Side-chain swaps in a nanobody against a phage tail assembly protein

The target is a phage tail assembly protein from Gammaproteobacteria.

Target sequence: MTQATQDTSEPTLPKWLKLVDESVTVTLKYPTLISGVLTDSLTMRAPSLKDWRASKIAGNGDYEKQELSLFGSLTGLSEVELLTLKFKDYQRLTAGYFRLVEEDDV

Starting nanobody binder, numbered sequentially rather than by an antibody scheme: EVQLLESGGGEVQPGGSLRLSCAASGFSIDNYIMSWYRQAPGKQREWVSTIVPGGFTFYAESVKGRFTISRDNAKNTLYLQMSSLRAEDTAVYYCARSLFAVVYDDEKTVDVWGQGTLVTVKP

The two are predicted to dock like this:
Amino acid sequence: MTQATQDTSEPTLPKWLKLVDESVTVTLKYPTLISGVLTDSLTMRAPSLKDWRASKIAGNGDYEKQELSLFGSLTGLSEVELLTLKFKDYQRLTAGYFRLVEEDDV
Amino acid sequence: EVQLLESGGGEVQPGGSLRLSCAASGFSIDNYIMSWYRQAPGKQREWVSTIVPGGFTFYAESVKGRFTISRDNAKNTLYLQMSSLRAEDTAVYYCARSLFAVVYDDEKTVDVWGQGTLVTVKP
Repeated sequence: MTQATQDTSEPTLPKWLKLVDESVTVTLKYPTLISGVLTDSLTMRAPSLKDWRASKIAGNGDYEKQELSLFGSLTGLSEVELLTLKFKDYQRLTAGYFRLVEEDDV
Repeated sequence: EVQLLESGGGEVQPGGSLRLSCAASGFSIDNYIMSWYRQAPGKQREWVSTIVPGGFTFYAESVKGRFTISRDNAKNTLYLQMSSLRAEDTAVYYCARSLFAVVYDDEKTVDVWGQGTLVTVKP
């Protein structure tokens, strides 16, 4: 369809992404030791304005640092723990983040 | 080898339409933040539109309602459907890949650029 933007109907989430109570649970492709615990899923809560503002302050113009601060607050992970994730799994968190913050068609 | 190759540029009358394509190789576009930027003669490069993992789309205010970004994951190709074109849309249009979700409209986050395709809207 020439006008197919995604989300003109109720979208199907990927198998690894689950929306519950304005949070997302992301299943990791590569279960990862985080602080000595083998972790196979992460939960990310919807950010508040306070979360966003704190991340901008922490980043101080460095977008990577801003994002790691924000995602850390939303998942409960430290920056070091986030950096332990395989890149594919970090991108799964990115998809979850957008599912929480962007207006969908519903 | 990661590459982006734009096509579909050309000359068009005001009010006309064009569809730009960006063929990606060396990576899968469905897992990345993908954008279009443009640079008019003598101007700084500016953000046009972004599509993110999960399929959400964003547009610069100057193109909202006239341009539509989309992708075809099976063809690994990003598109920009442009309509209601105006003289100020004349520019070289670039396809781009970015790494960070918190900023989707700043070229400082781009790690791969295409070579660009020229769009000319005649006065």

All structures and outcomes here are computed predictions, and none has been checked by experiment.

Mutant 1. If the binder takes on Y32→H/L99→F/A101→D, its engagement with the target is predicted to be severely impaired. In the starting binder, Y32 in CDR1 rests on target F87, while L99 in CDR3 grazes target E67 and F87. Binder A101 lies against target Y97 and F98 and hydrogen-bonds through its backbone to target E67. The mutant cannot be placed reliably, so its contacts are unknown. An aspartate between aromatic rings and a glutamate is plausibly costly, but any of the swaps could contribute. The start remains the incumbent, the best design so far.

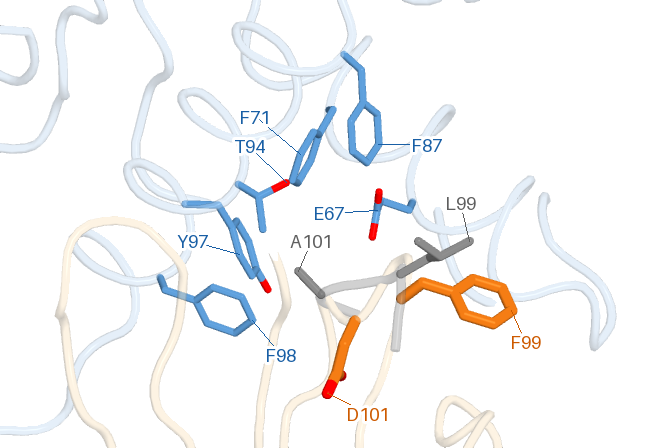
A101→D and L99→F near target E67, F87, Y97 and F98, with old side chains in gray, new ones in orange and target residues in blue. These views use one predicted model apiece and draw its polar contacts as dashes; a bond that most other predictions lack is treated as absent in the text.

Mutant 2. T109→V, when placed in the incumbent, leaves predicted binding about where it was. This CDR3 residue meets target Y63 as either threonine or valine, although the pose shifts and binder A101 picks up target T94. The two side chains have nearly the same shape, which suggests that the threonine hydroxyl adds little here. The swap is not kept.

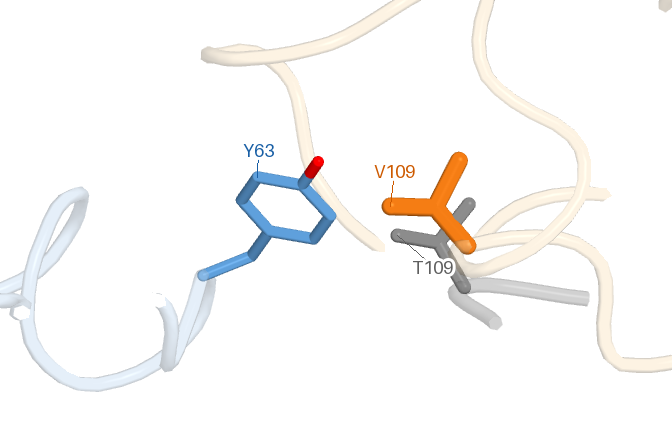
T109→V beside target Y63.

Mutant 3. When you put N31→D/L99→T/T109→A into the binder, computed affinity rises. In CDR1, N31 only brushes target K88 and Q91, whereas D31 settles against that lysine and forms a salt bridge. In CDR3, T99 makes firmer contact with target F87 than leucine does, and A109 still reaches target Y63 as the pose shifts. Pairing opposite charges is an appealing explanation, though the smaller side chains may also let the loop seat better. All three swaps pass into the new incumbent.

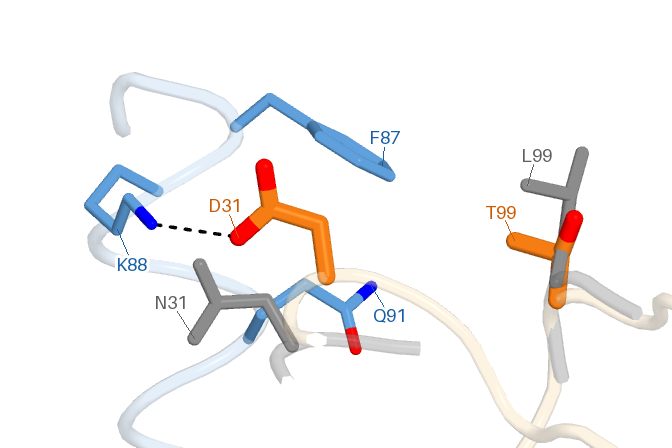
N31→D and L99→T with target F87, K88 and Q91.

Mutant 4. Once D105→N/A109→V is in the sequence, affinity is expected to be essentially unchanged. Binder position 105 in CDR3 has no lasting contact in either form. Valine at 109 touches target Y63 just as alanine does, while binder D106 loses its hydrogen bond to that tyrosine. Position 109 thus seems to tolerate several small side chains. The incumbent stands.

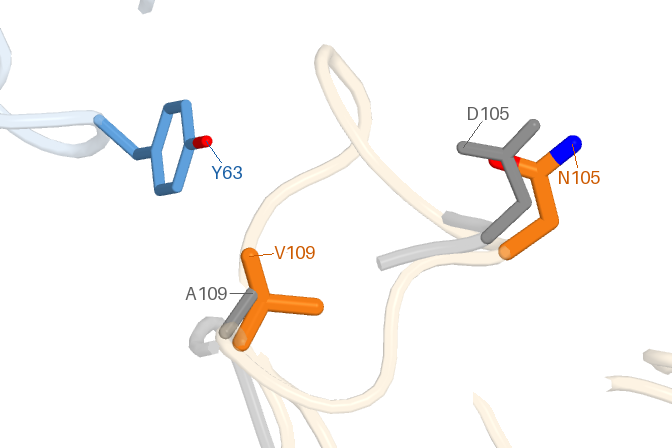
D105→N and A109→V, shown with target Y63.

Mutant 5. If the binder takes on V103→G, its modelled engagement with the target is enhanced. Valine at this CDR3 position leans on target Y63, and glycine all but gives up that contact. In exchange, the backbone of binder T99 hydrogen-bonds to target Q91, binder F100 meets target Y90, and binder D106 closes against target Y63. Glycine takes little room and allows backbone angles that valine resists, so it probably lets the rest of the loop fit better. A side chain can touch the target and still be a net cost. This mutant becomes the incumbent.

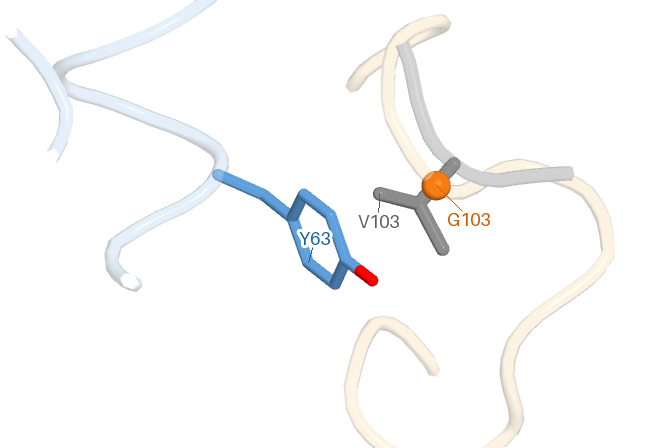
V103→G next to target Y63.

Mutant 6. D31→W/F56→H/G103→W, when placed in the incumbent, shifts predicted binding sharply for the worse. W31 still touches target K88 but cannot form the salt bridge. In CDR2, F56 lies against target L13 and R99, whereas histidine meets target E102 instead. W103 contacts target Y63 and hydrogen-bonds to target Q66, yet binder V102 and D106 both stop resting on that tyrosine. The new contacts apparently fail to repay those given up, and the swaps are dropped.

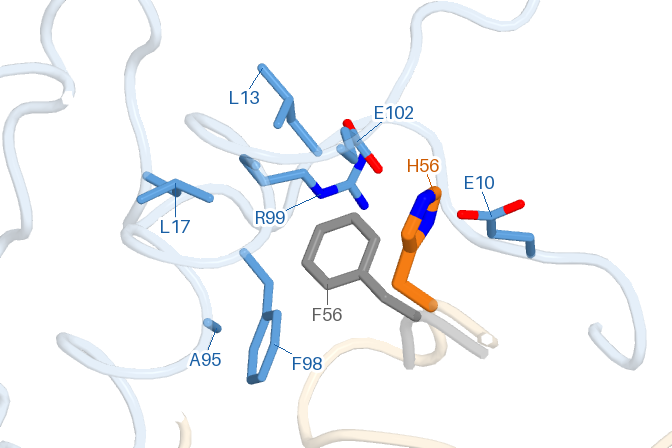
F56→H among target residues including L13, R99 and E102.

Mutant 7. When you put I33→L/Y104→T/D106→G into the binder, computed affinity falls steeply. Leucine at 33 in CDR1 keeps the contact with target F98. In CDR3, replacing Y104 with threonine trades target F98 for target Y63, and glycine at 106 forfeits the aspartate's hydrogen bond and packing with that tyrosine. The pose moves, bringing binder F56 to target P14 and taking binder P53 off target Q91, among other changes. Losing an aromatic partner for target F98 may matter, though this mutant cannot isolate it. The incumbent is retained.

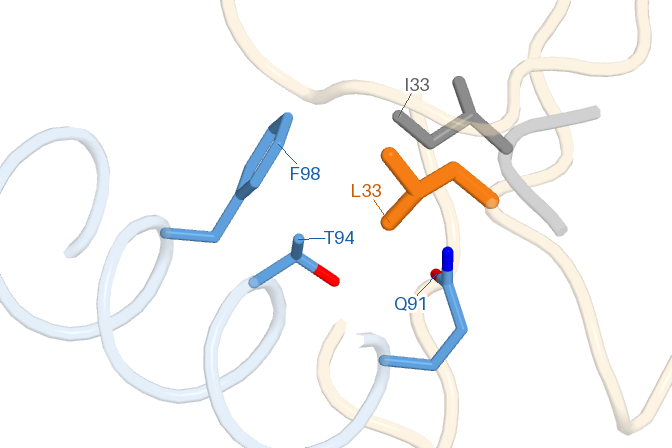
I33→L with target Q91, T94 and F98.

Mutant 8. Once F56→S/G103→I is in the sequence, predicted affinity is lower. Serine gives up the phenyl ring's contacts with target L13 and R99 for a hydrogen bond to target E102. Isoleucine restores packing against target Y63, but binder T99 loses its hold on target F87 and Q91. New backbone hydrogen bonds, from binder D31 to target Q91 and binder G54 to target R99, do not appear to compensate. A branched residue at 103 may undo what glycine allows. Neither swap is carried forward.

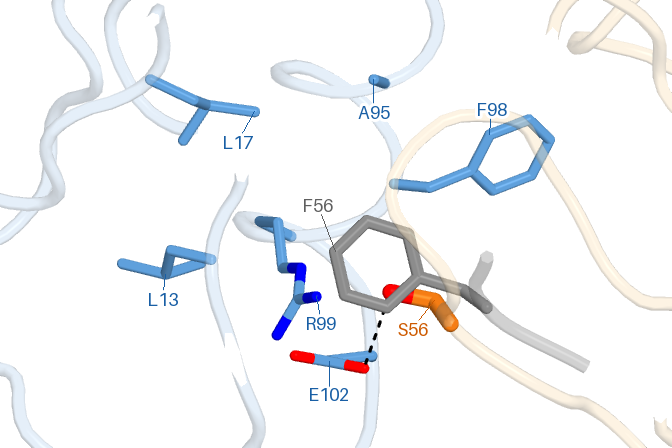
F56→S near target L13, F98, R99 and E102.

Mutant 9. If the binder takes on V52→I/V102→S/G103→E, its engagement is expected to be greatly impaired. In a shifted pose, I52 in CDR2 keeps target F98 and adds target A95, while E103 touches target Y63 and forms a salt bridge with target K56. Binder V102 in CDR3 nestles among target W52, Y63, Q66 and E67, but serine retains only the backbone hydrogen bond to the glutamate. Vacating that niche plausibly costs more than a new charge pair returns. The incumbent stays.

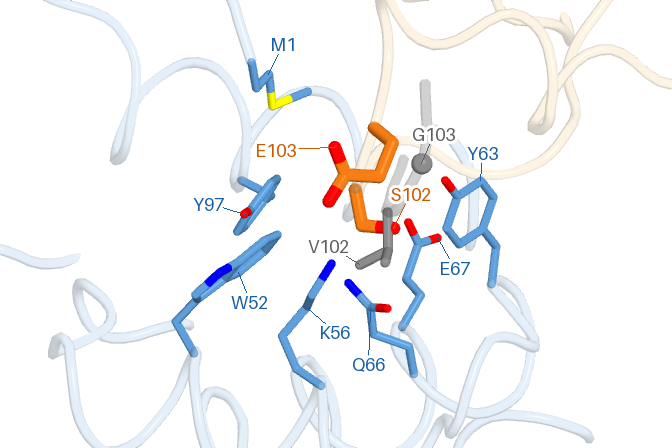
V102→S and G103→E with target W52, K56, Y63, Q66 and E67.

Mutant 10. D31→A/Y104→A, when placed in the incumbent, shifts modelled binding unfavorably. A31 touches target F87 in place of the salt bridge to target K88, and A104 scarcely reaches target F98, on which the tyrosine rests. With a charge pair and an aromatic contact removed together, either or both could explain the decline. The binder keeps D31 and Y104.

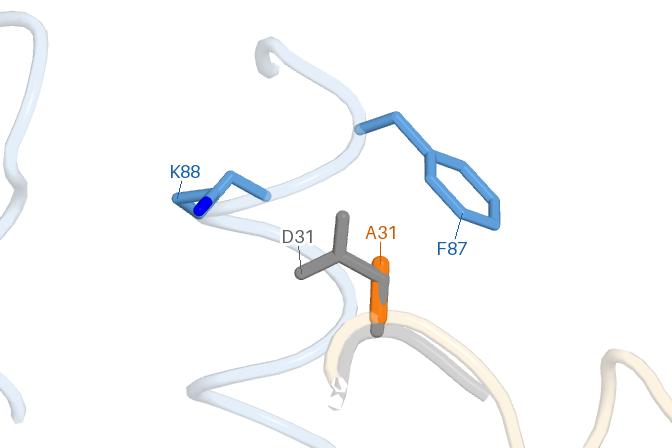
D31→A beside target F87 and K88.

Mutant 11. When you put E107→P into the binder, predicted affinity roughly holds. Neither glutamate nor proline at this CDR3 position makes a persistent contact with the target. Proline removes a charge and restricts the backbone, so the loop seems tolerant of both changes at this spot. The swap is not adopted.

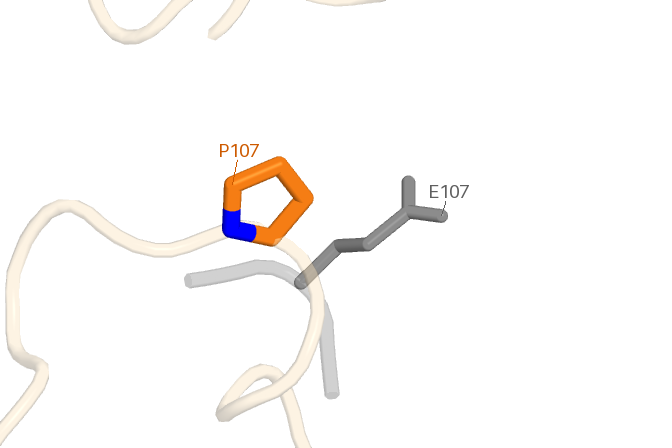
E107→P, with no target residue near enough to be drawn.

Mutant 12. Once T99→S/F100→Y is in the sequence, computed affinity is lower. T99 contacts target F87 and bonds through its backbone to target Q91, whereas serine merely skims target E67. At neighboring position 100, tyrosine keeps the phenylalanine's contacts with target E64 and E67 but exchanges target Y90 for Y63. Removing a methyl group and adding a hydroxyl are modest changes, which suggests a close fit along this stretch of CDR3. The incumbent is unchanged.

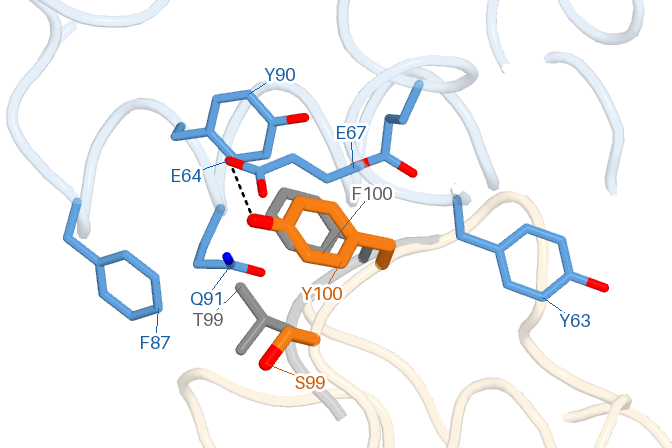
T99→S and F100→Y amid target Y63, E64, E67, F87, Y90 and Q91.

Mutant 13. If the binder takes on D31→W/V52→Y/F58→V, its predicted engagement is strongly impaired. Tryptophan lies against target F87 and K88 without the salt bridge. CDR2 positions 52 and 58 touch target F98 both before and after, but binder I33, A101 and Y104 all lose that ring. One reading is that a bulky tyrosine at 52 pries target F98 away from its other partners, although the accompanying swaps may share the blame. None is kept.

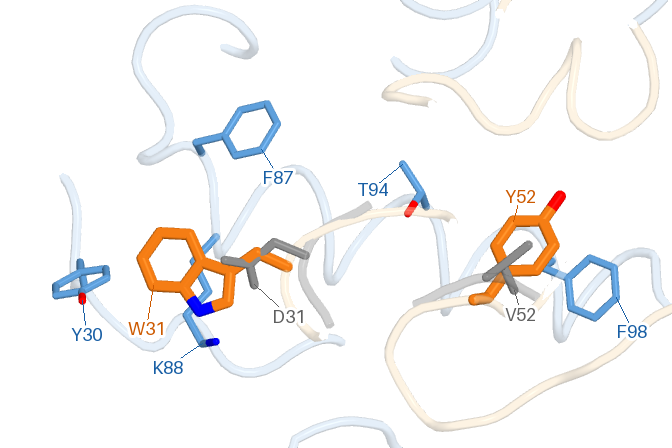
D31→W and V52→Y with target F87, K88, T94 and F98.

Mutant 14. F100→H/A101→M, when placed in the incumbent, gives a large unfavorable shift in modelled binding. F100 spans target E64, E67 and Y90, while the smaller, more polar histidine holds only target E64. Methionine preserves the alanine's backbone bond to target E67 and its contacts with target Y97 and F98, and adds target T94. The visible losses point toward position 100, though strain from methionine cannot be excluded. The incumbent carries on.

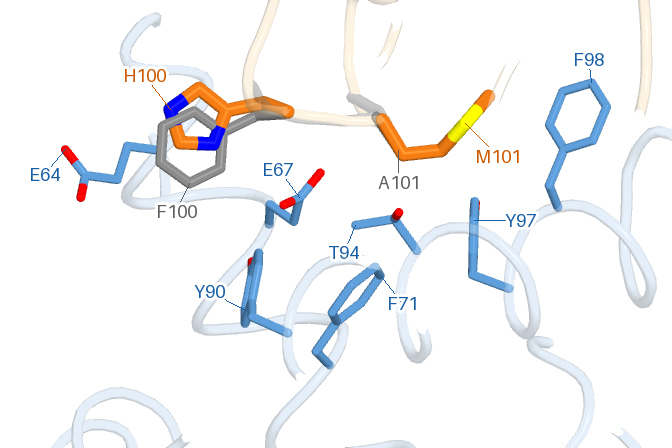
F100→H and A101→M near target E64, E67, Y90, T94, Y97 and F98.

Mutant 15. When you put F58→Y/D105→R into the binder, predicted affinity rises. Y58 keeps the ring contact with target F98 and extends to target E102, and binder Y104 now also touches that glutamate and hydrogen-bonds to it. Binder position 105 still has no stable partner, but turning a negative charge positive may suit the target's acidic tail, E102 to D105, from a distance. The contributions cannot be separated, and both swaps enter the new incumbent.

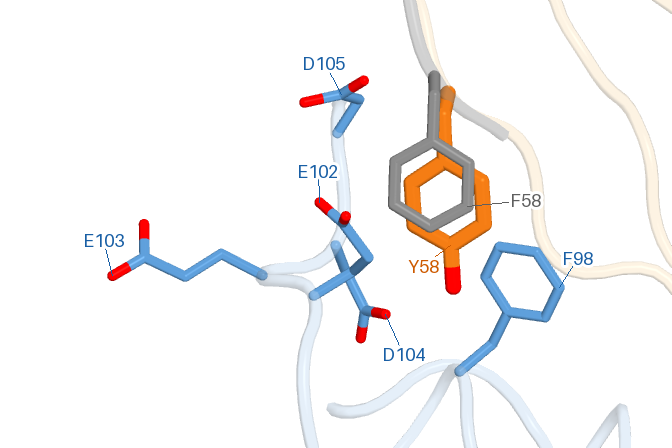
F58→Y alongside target F98, E102, E103, D104 and D105.

Mutant 16. Once A101→Y/V102→F is in the sequence, affinity is expected to be about the same. Both positions keep their earlier contacts, including the backbone hydrogen bonds to target E67. Binder Y101 also reaches target V101 and hydrogen-bonds to target E102, and binder F102 adds target L70, while binder I33 loses target T94. There is evidently room for larger rings, but the contacts do not explain why they bring no gain. The incumbent keeps alanine and valine.

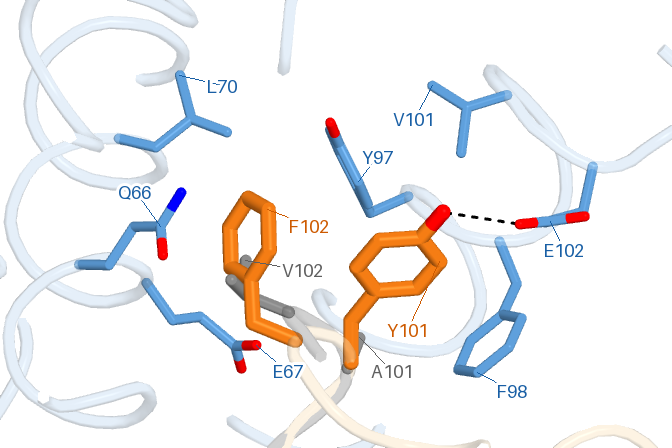
Binder swaps A101→Y and V102→F with target E67, L70, Y97, F98, V101 and E102.

Mutant 17. If the binder takes on V52→L, its computed engagement is impaired. Leucine touches target F98 as valine does, but binder I33 loses its own contact with that ring. Because this swap comes alone, the cost belongs to it. Binder I33 also lets go in the mutant carrying tyrosine at 52, so extra length here probably disturbs the cluster around target F98. Valine stays.

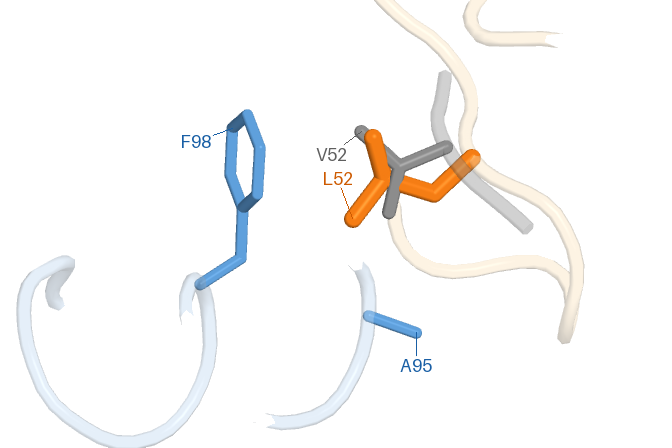
V52→L next to target A95 and F98.

Mutant 18. T57→Y/G103→F/Y104→M, when placed in the incumbent, weakens predicted binding substantially. In CDR2, T57 has a glancing contact with target D105, and tyrosine finds no steady partner. M104 stays on target F98 but lacks the tyrosine's packing and hydrogen bond with target E102. F103 takes up target Y63 and Q66, while binder V102 loses both and binder D106 loses its hydrogen bond. As with tryptophan, a ring at 103 appears to compete with its own neighbors. These swaps are set aside.

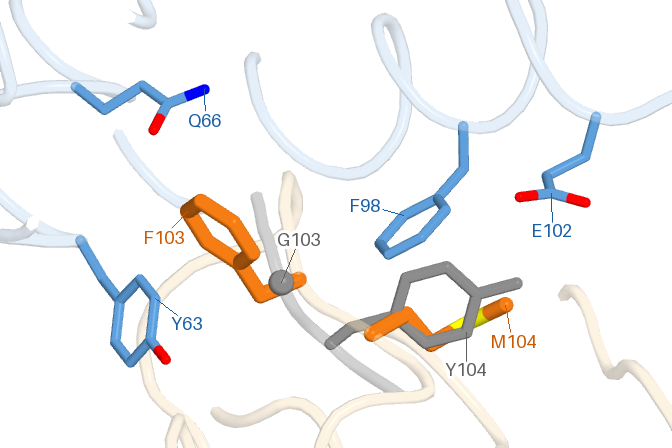
G103→F and Y104→M with target Y63, Q66, F98 and E102.

Mutant 19. When you put D106→N into the binder, modelled affinity holds about level. Asparagine reproduces both the aspartate's hydrogen bond to target Y63 and its packing against that residue. This suggests that shape and hydrogen bonding matter more than charge at this CDR3 position. The incumbent remains in place.

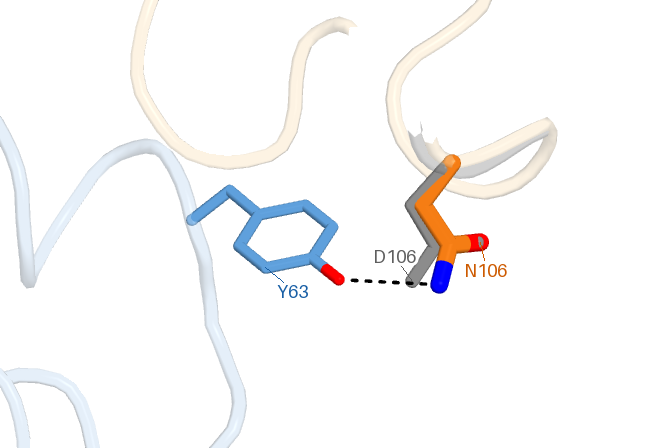
D106→N beside target Y63.

The best design overall is mutant 15, which carries N31→D/F58→Y/L99→T/V103→G/D105→R/T109→A relative to the start. It is predicted to bind far better than the starting nanobody, and its interface is modelled with confidence.

Final sequence: EVQLLESGGGEVQPGGSLRLSCAASGFSIDDYIMSWYRQAPGKQREWVSTIVPGGFTYYAESVKGRFTISRDNAKNTLYLQMSSLRAEDTAVYYCARSTFAVGYRDEKAVDVWGQGTLVTVKP

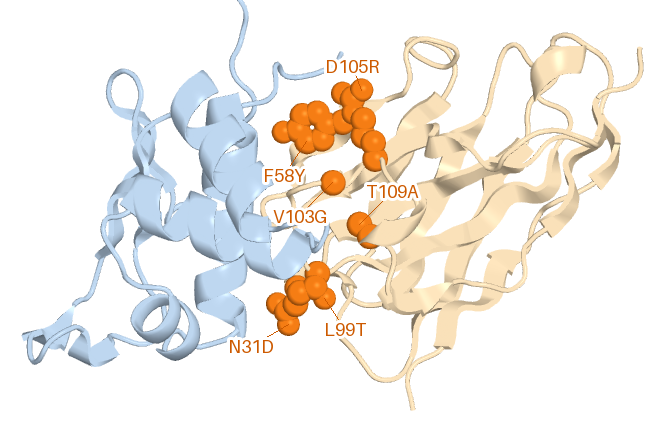
The whole final complex, with the target in pale blue, the binder in pale orange and side chains that differ from the start as orange spheres.

For this target, the predictions favor a binder that surrounds target F98 with well-fitted nonpolar and aromatic side chains, here I33, V52, Y58, A101 and Y104. Valine suits binder position 52 better than leucine, and tyrosines at 58 and 104 can also reach target E102. Nearby, the favored designs keep phenylalanine at 56 against target L13 and R99. They also place aspartate at 31 opposite target K88, with binder Y32 and T99 on target F87.

Along the target helix bearing Y63 and E67, the predictions favor phenylalanine at binder position 100, a hydrophobic residue at 102, and backbone hydrogen bonds from 101 and 102 to the glutamate. Glycine at 103 appears to let this loop settle, with aspartate or asparagine at 106 and a small residue at 109 meeting target Y63. Binder positions 105 and 107 make no steady contact and look more permissive.

The predictions disfavor bulk at binder positions 52 and 103. On the less direct evidence of combined swaps, they also argue against aspartate at 101, small or polar replacements at 56, 100 and 102, and giving up the charge at 31 or the ring at 104. Above all, they favor side chains that leave their neighbors' contacts intact.